The starting design is a helical minibinder of 88 residues, modelled against the ferric uptake regulation protein of Gammaproteobacteria.

Target sequence: MSRSDILDKLHRYGIRPTPQRLKIAEILLAKPQHLSAEQILEQLRQSGAAVSKATVYNTLNLFGECGLVKELSVDPERCYYDSSNVPHHHFYNVDTCELTDINEDDICFSALPRLPEGTESESVEVLIKVRRRQD

Starting design: NLKRKVKQMKKLAEKLLKYAKKQKEKTDKPENYQFLIELLEDLKEEPTNGYLIAIMDQIEEIIEDTDDEEVKKAFREAYKEAEAILNQ

The binder faces the target with helices 2 and 3. On helix 2, F35 rests on target T18 and P19, and D42 forms a salt bridge with target R3. T48, in the connecting loop, lies against target S4. Along helix 3, Y51 covers target S4 and L7, A54 meets L7, and I53 leans on H11. Binder D57 hydrogen-bonds to target H11 and touches P17, while binder E60, E61 and E64 form salt bridges with target R16.

All structures and binding effects here are computed predictions, not measurements. Substitutions are always in the binder, and each step is made on the running best, initially the starting design.

Step 1. After I to S at position 53 and E to S at position 64, the predicted affinity is lower. The small serines give up the nonpolar bulk against target H11 and a charge paired with target R16. Either loss could matter, but the variant has no reliable pose from which to read new contacts. The starting design stays.

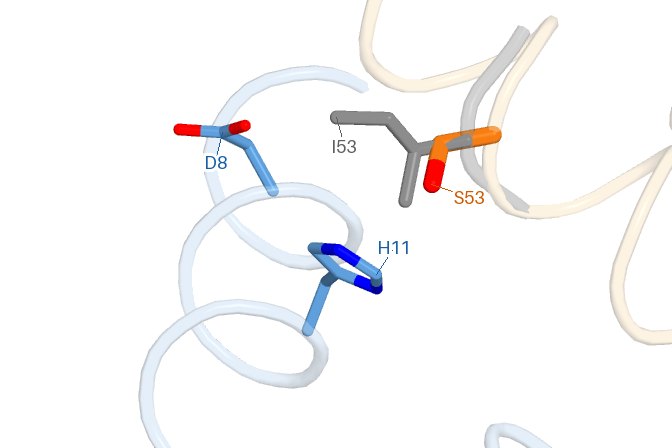
I to S at position 53 near target D8 and H11, with the old side chain gray, the new one orange and target residues blue. The close-ups each come from a single predicted structure, whose polar contacts are dashed; a bond that most other predictions lack is treated as absent in the text.

Step 2. E to M at position 46, compared with the running best, is predicted to reduce affinity. This loop glutamate only grazes target S4, and the methionine variant cannot be placed with confidence, so the contacts do not explain the drop. E46 is kept.

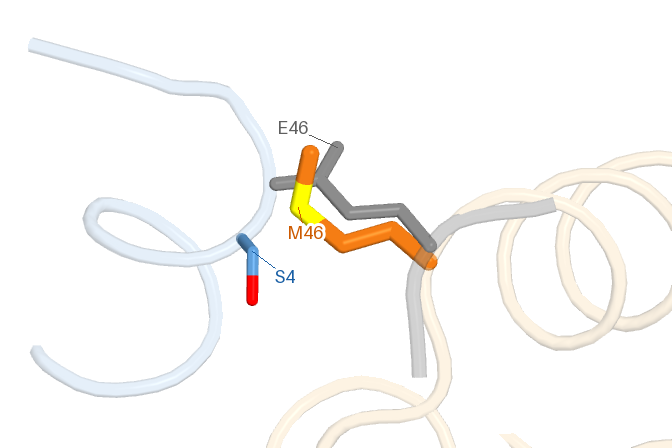
E to M at position 46, beside target S4.

Step 3. Entry for F to L at position 35, D to E at 42, D to P at 57 and E to F at 64; predicted binding deteriorates. The original residues reach target T18, P19, R3, H11, P17 and R16, and the new arrangement is uncertain. Proline may disturb helix 3, though its effect is not isolated. The set is dropped.

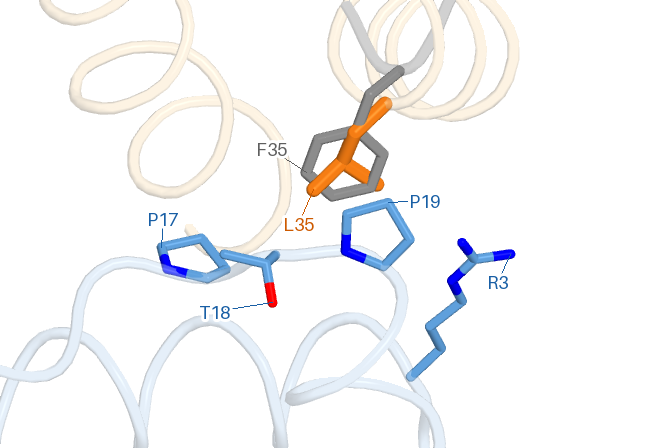
F to L at position 35, laid onto the earlier design's pose, with target R3, P17, T18 and P19.

Step 4. After E to P at position 25 and E to Q at position 61, the modelled affinity is higher. Position 25, in helix 1, has no lasting target contact in either form. At 61, a neutral amide's hydrogen bond to target R16 replaces the salt bridge. With binder E60 and E64 nearby, this may ease crowding of negative charge, though the substitutions are not tested separately. Both enter the running best.

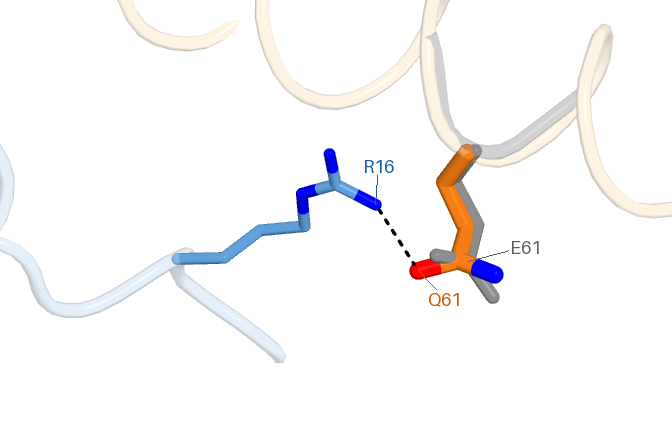
E to Q at position 61, beside target R16.

Step 5. G to R at position 50, I to T at 53, Q to I at 58 and Q to W at 61 are together predicted to reduce affinity. G50 sits close to target S4, L7 and D8, where arginine may lack room, and Q58 brushes P17. The side chains that pack on target H11 and hydrogen-bond to R16 are also replaced. No dependable pose separates these effects, and the running best stands.

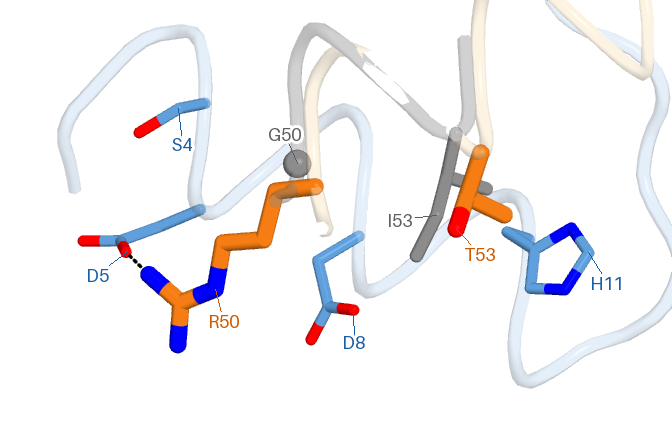
G to R at position 50 and I to T at position 53, with target S4, D5, D8 and H11.

Step 6. Entry for F to M at position 35 and E to Q at position 60; computed binding deteriorates sharply. A flexible chain replaces the flat ring on target T18 and P19, and position 60 loses the charge it offers target R16. Either could explain why the variant finds no clear placement. Neither is kept.

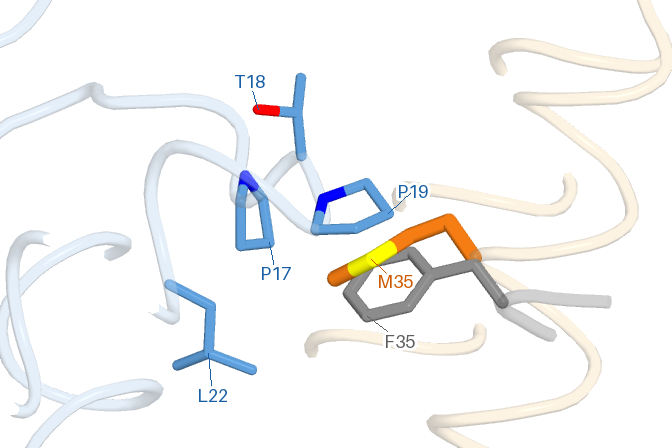
F to M at position 35, with target P17, T18, P19 and L22.

Step 7. After F to L at position 35 and Q to V at position 61, the expected affinity is much lower. The pose is unresolved, but valine's side chain cannot hydrogen-bond to target R16. Aromatic rings often stack well on proline, so leucine may also be a poorer partner for target P19. The pair is discarded.

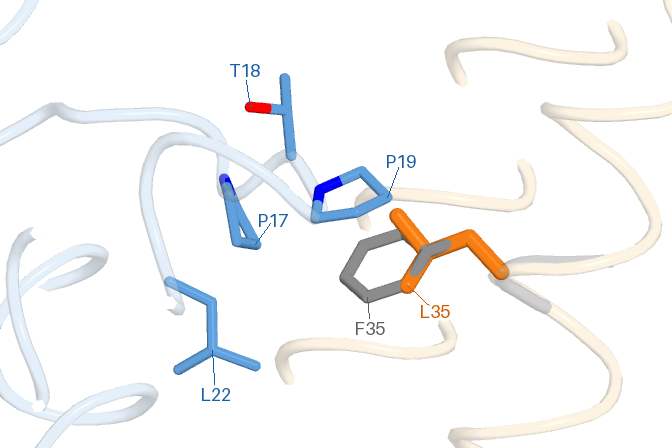
F to L at position 35, overlaid on the earlier design's pose, with target P17, T18, P19 and L22.

Step 8. K to R at position 5, Q to M at 23, Y to L at 51 and I to E at 53 are predicted to reduce affinity greatly. Positions 5 and 23 have no stable target contact, whereas Y51 now spans target R3, S4 and L7, and I53 covers H11. Lost packing is a plausible cause, although the new contacts are unknown. Nothing carries forward.

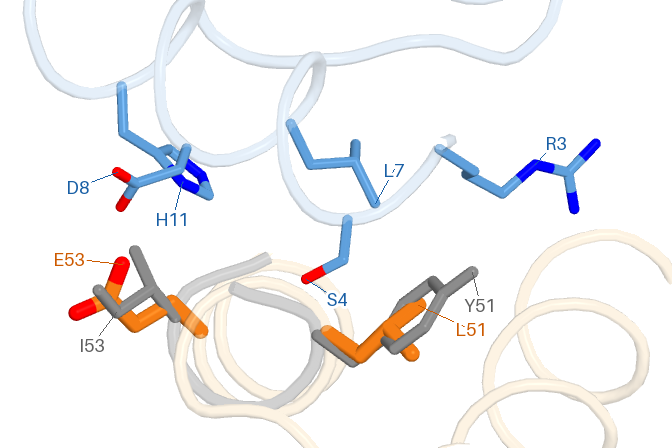
Y to L at position 51 and I to E at position 53, with target R3, S4, L7, D8 and H11.

Step 9. Entry for K to I at position 3, K to E at 11, P to E at 25 and A to D at 74; predicted binding persists about unchanged. These sites in helices 1 and 4 make no consistent target contact before or after. Restoring E25 without evident cost hints that Q61 matters more in step 4, though the accompanying substitutions leave doubt. The running best is retained, with P25.

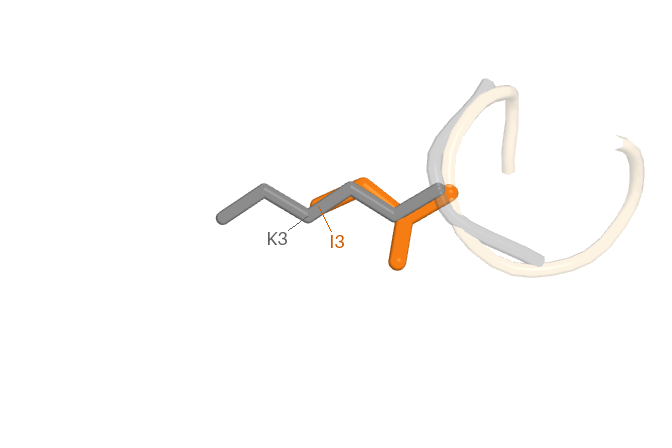
K to I at position 3, with no target residue near enough to draw.

Step 10. After F to W at position 35, Y to L at 51, I to M at 53 and Q to M at 61, the computed affinity is far lower. The old side chains fit against target residues from R3 to P19, and the variant has no trustworthy pose. Every replacement is hydrophobic, which suggests that nonpolar character cannot stand in for shape and hydrogen bonding. All are set aside.

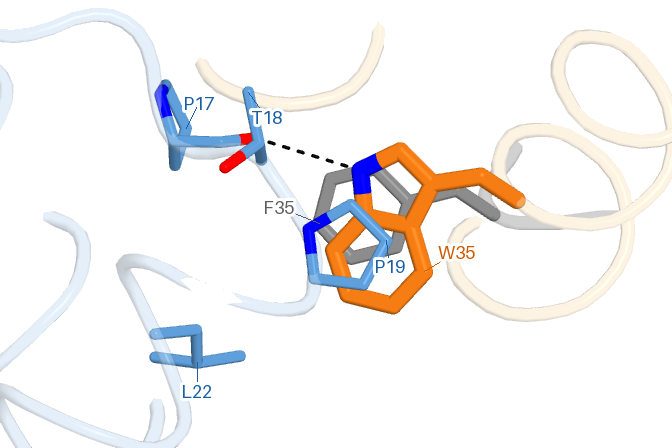
F to W at position 35, with target P17, T18, P19 and L22.

Step 11. D to Y at position 57, compared with the running best, is predicted to enhance affinity. Like the aspartate, tyrosine hydrogen-bonds to target H11 and touches P17, but it also packs against H11 and R16. As the only substitution, it accounts for the gain, probably because its ring covers more surface while keeping the polar link. Y57 joins the running best.

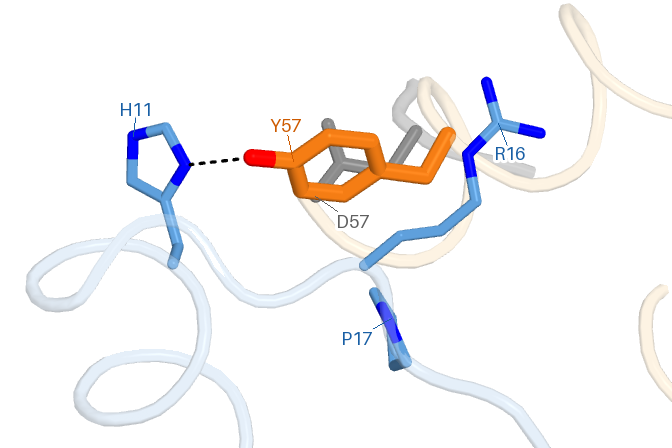
D to Y at position 57, with target H11, R16 and P17.

Step 12. Entry for F to Q at position 35 and E to G at position 64; modelled binding deteriorates severely. The ring on target T18 and P19 is removed along with a carboxylate paired with R16, and glycine may loosen helix 3. With the placement uncertain, these costs cannot be told apart. Both substitutions are dropped.

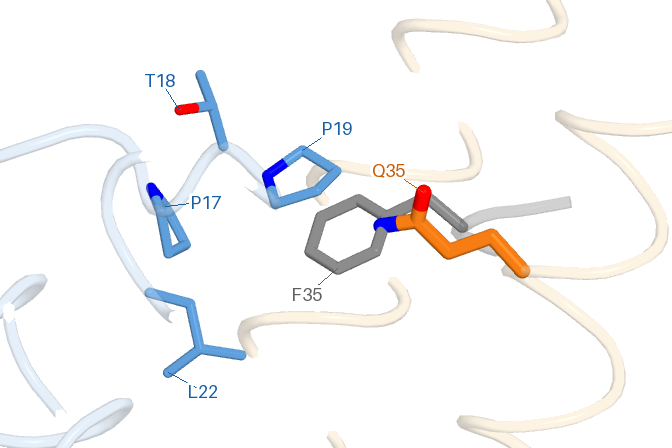
F to Q at position 35, with target P17, T18, P19 and L22.

Step 13. After L to V at position 39, T to H at 48, Y to N at 51 and Y to V at 57, the predicted affinity is much lower. L39 only skims target L7, but T48 hydrogen-bonds to S4, and the tyrosines cover R3, S4, L7, H11, R16 and P17. Removing both rings probably strips away much of the packing, though no firm pose confirms it. The running best holds.

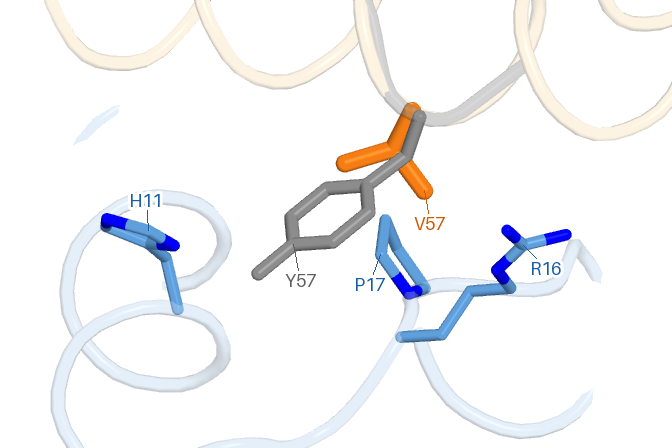
Y to V at position 57, laid onto the earlier design's pose, with target H11, R16 and P17.

Step 14. L to V at position 39 with Y to I at position 51 is predicted to reduce affinity strongly. Both sites face target L7, and Y51 also reaches R3 and S4. The new contacts are undetermined, but smaller, beta-branched residues may fall short of this patch and generally suit helices less well. Neither is adopted.

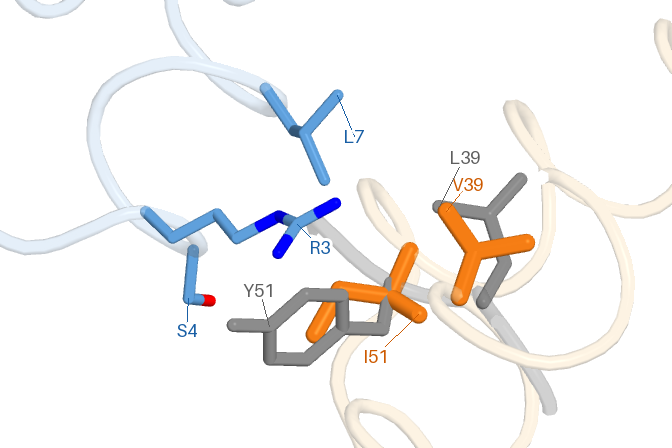
Y to I at position 51 and L to V at position 39, with target R3, S4 and L7.

Step 15. Entry for F to M at position 35 and D to A at position 42; expected binding deteriorates steeply. Alanine cannot form the salt bridge to target R3, and methionine offers T18 and P19 no ring. The variant settles into no convincing pose, and either loss may contribute. The running best stays.

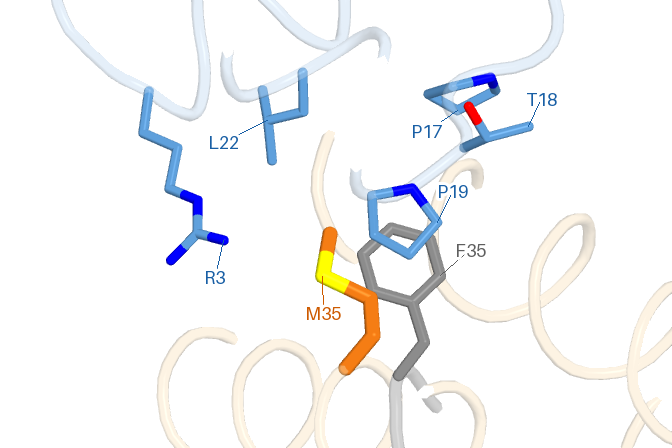
F to M at position 35, with target R3, P17, T18, P19 and L22.

Step 16. After G to A at position 50, the predicted affinity is about the same. Glycine makes only glancing contact with target S4, L7 and D8. Alanine presses against D8, while binder T48 stops packing on target S4, so gain and loss may cancel. The variant is not adopted.

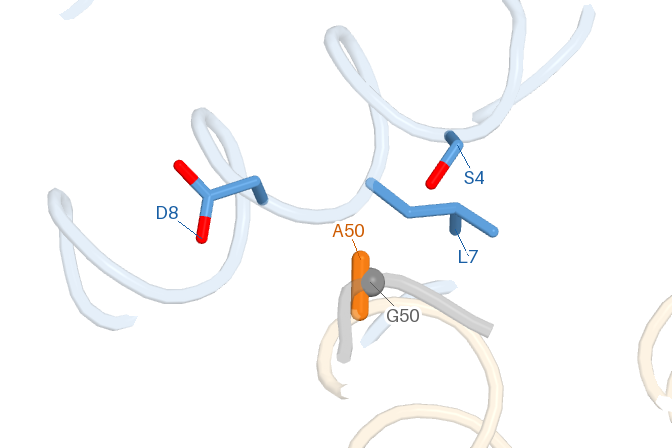
G to A at position 50, with target S4, L7 and D8.

Step 17. N to D at position 32, D to W at 42, G to A at 50 and Q to A at 58 are together predicted to enhance affinity. W42 trades the salt bridge with target R3 for packing on R3 and L22. A50 now rests on target S4 and D8, A58 loses a faint touch on P17, and position 32 still has no regular contact. Elsewhere, binder F35 gains target P17, and T48 loses its packing on S4. The broad tryptophan ring is a plausible contributor, since A50 alone changes little, but no variant isolates it. The whole set carries forward.

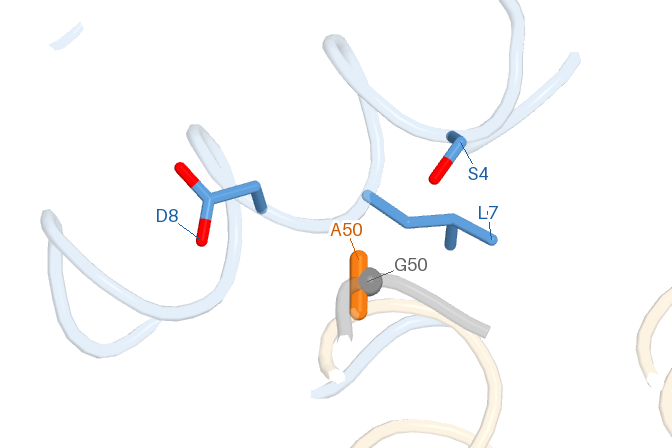
G to A at position 50, shown against target S4, L7 and D8.

The step 17 design is the overall best, with a confidently modelled interface and far better predicted binding than the start. It carries P25, D32, W42, A50, Y57, A58 and Q61.

Final design: NLKRKVKQMKKLAEKLLKYAKKQKPKTDKPEDYQFLIELLEWLKEEPTNAYLIAIMYAIEQIIEDTDDEEVKKAFREAYKEAEAILNQ

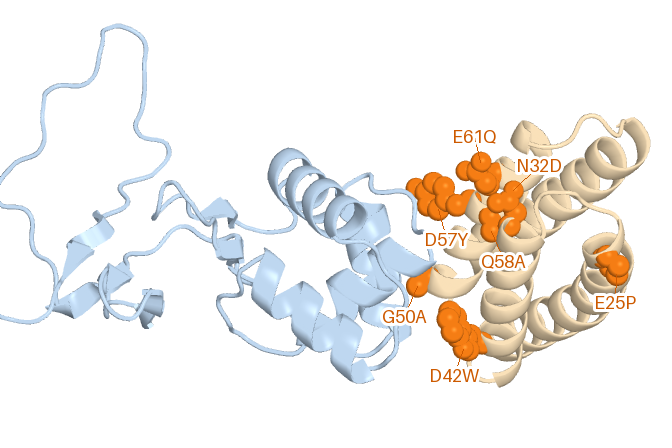
The whole final complex, with the target pale blue, the binder pale orange and side chains that differ from the start as orange spheres.

For this target, the predictions favor aromatic side chains on binder helices 2 and 3. The clearest case is Y57, which combines a hydrogen bond to target H11 with packing on H11, R16 and P17. They also favor F35 over target P17, T18 and P19, Y51 over R3, S4 and L7, and W42 against R3 and L22, though these are tested only alongside other substitutions. Between the rings, the best design has compact T48, A50 and A54 near target S4, D8 and L7, and nonpolar I53 on H11. Target R16 is met by acidic E60 and E64 and by neutral Q61, which ends up packing against it.

Every variant that replaces F35, Y51, I53, E60 or E64 is predicted to bind worse, although none of those substitutions is tried alone. The predictions therefore favor keeping these side chains, and avoiding aliphatic stand-ins for the rings or new prolines and glycines in helix 3.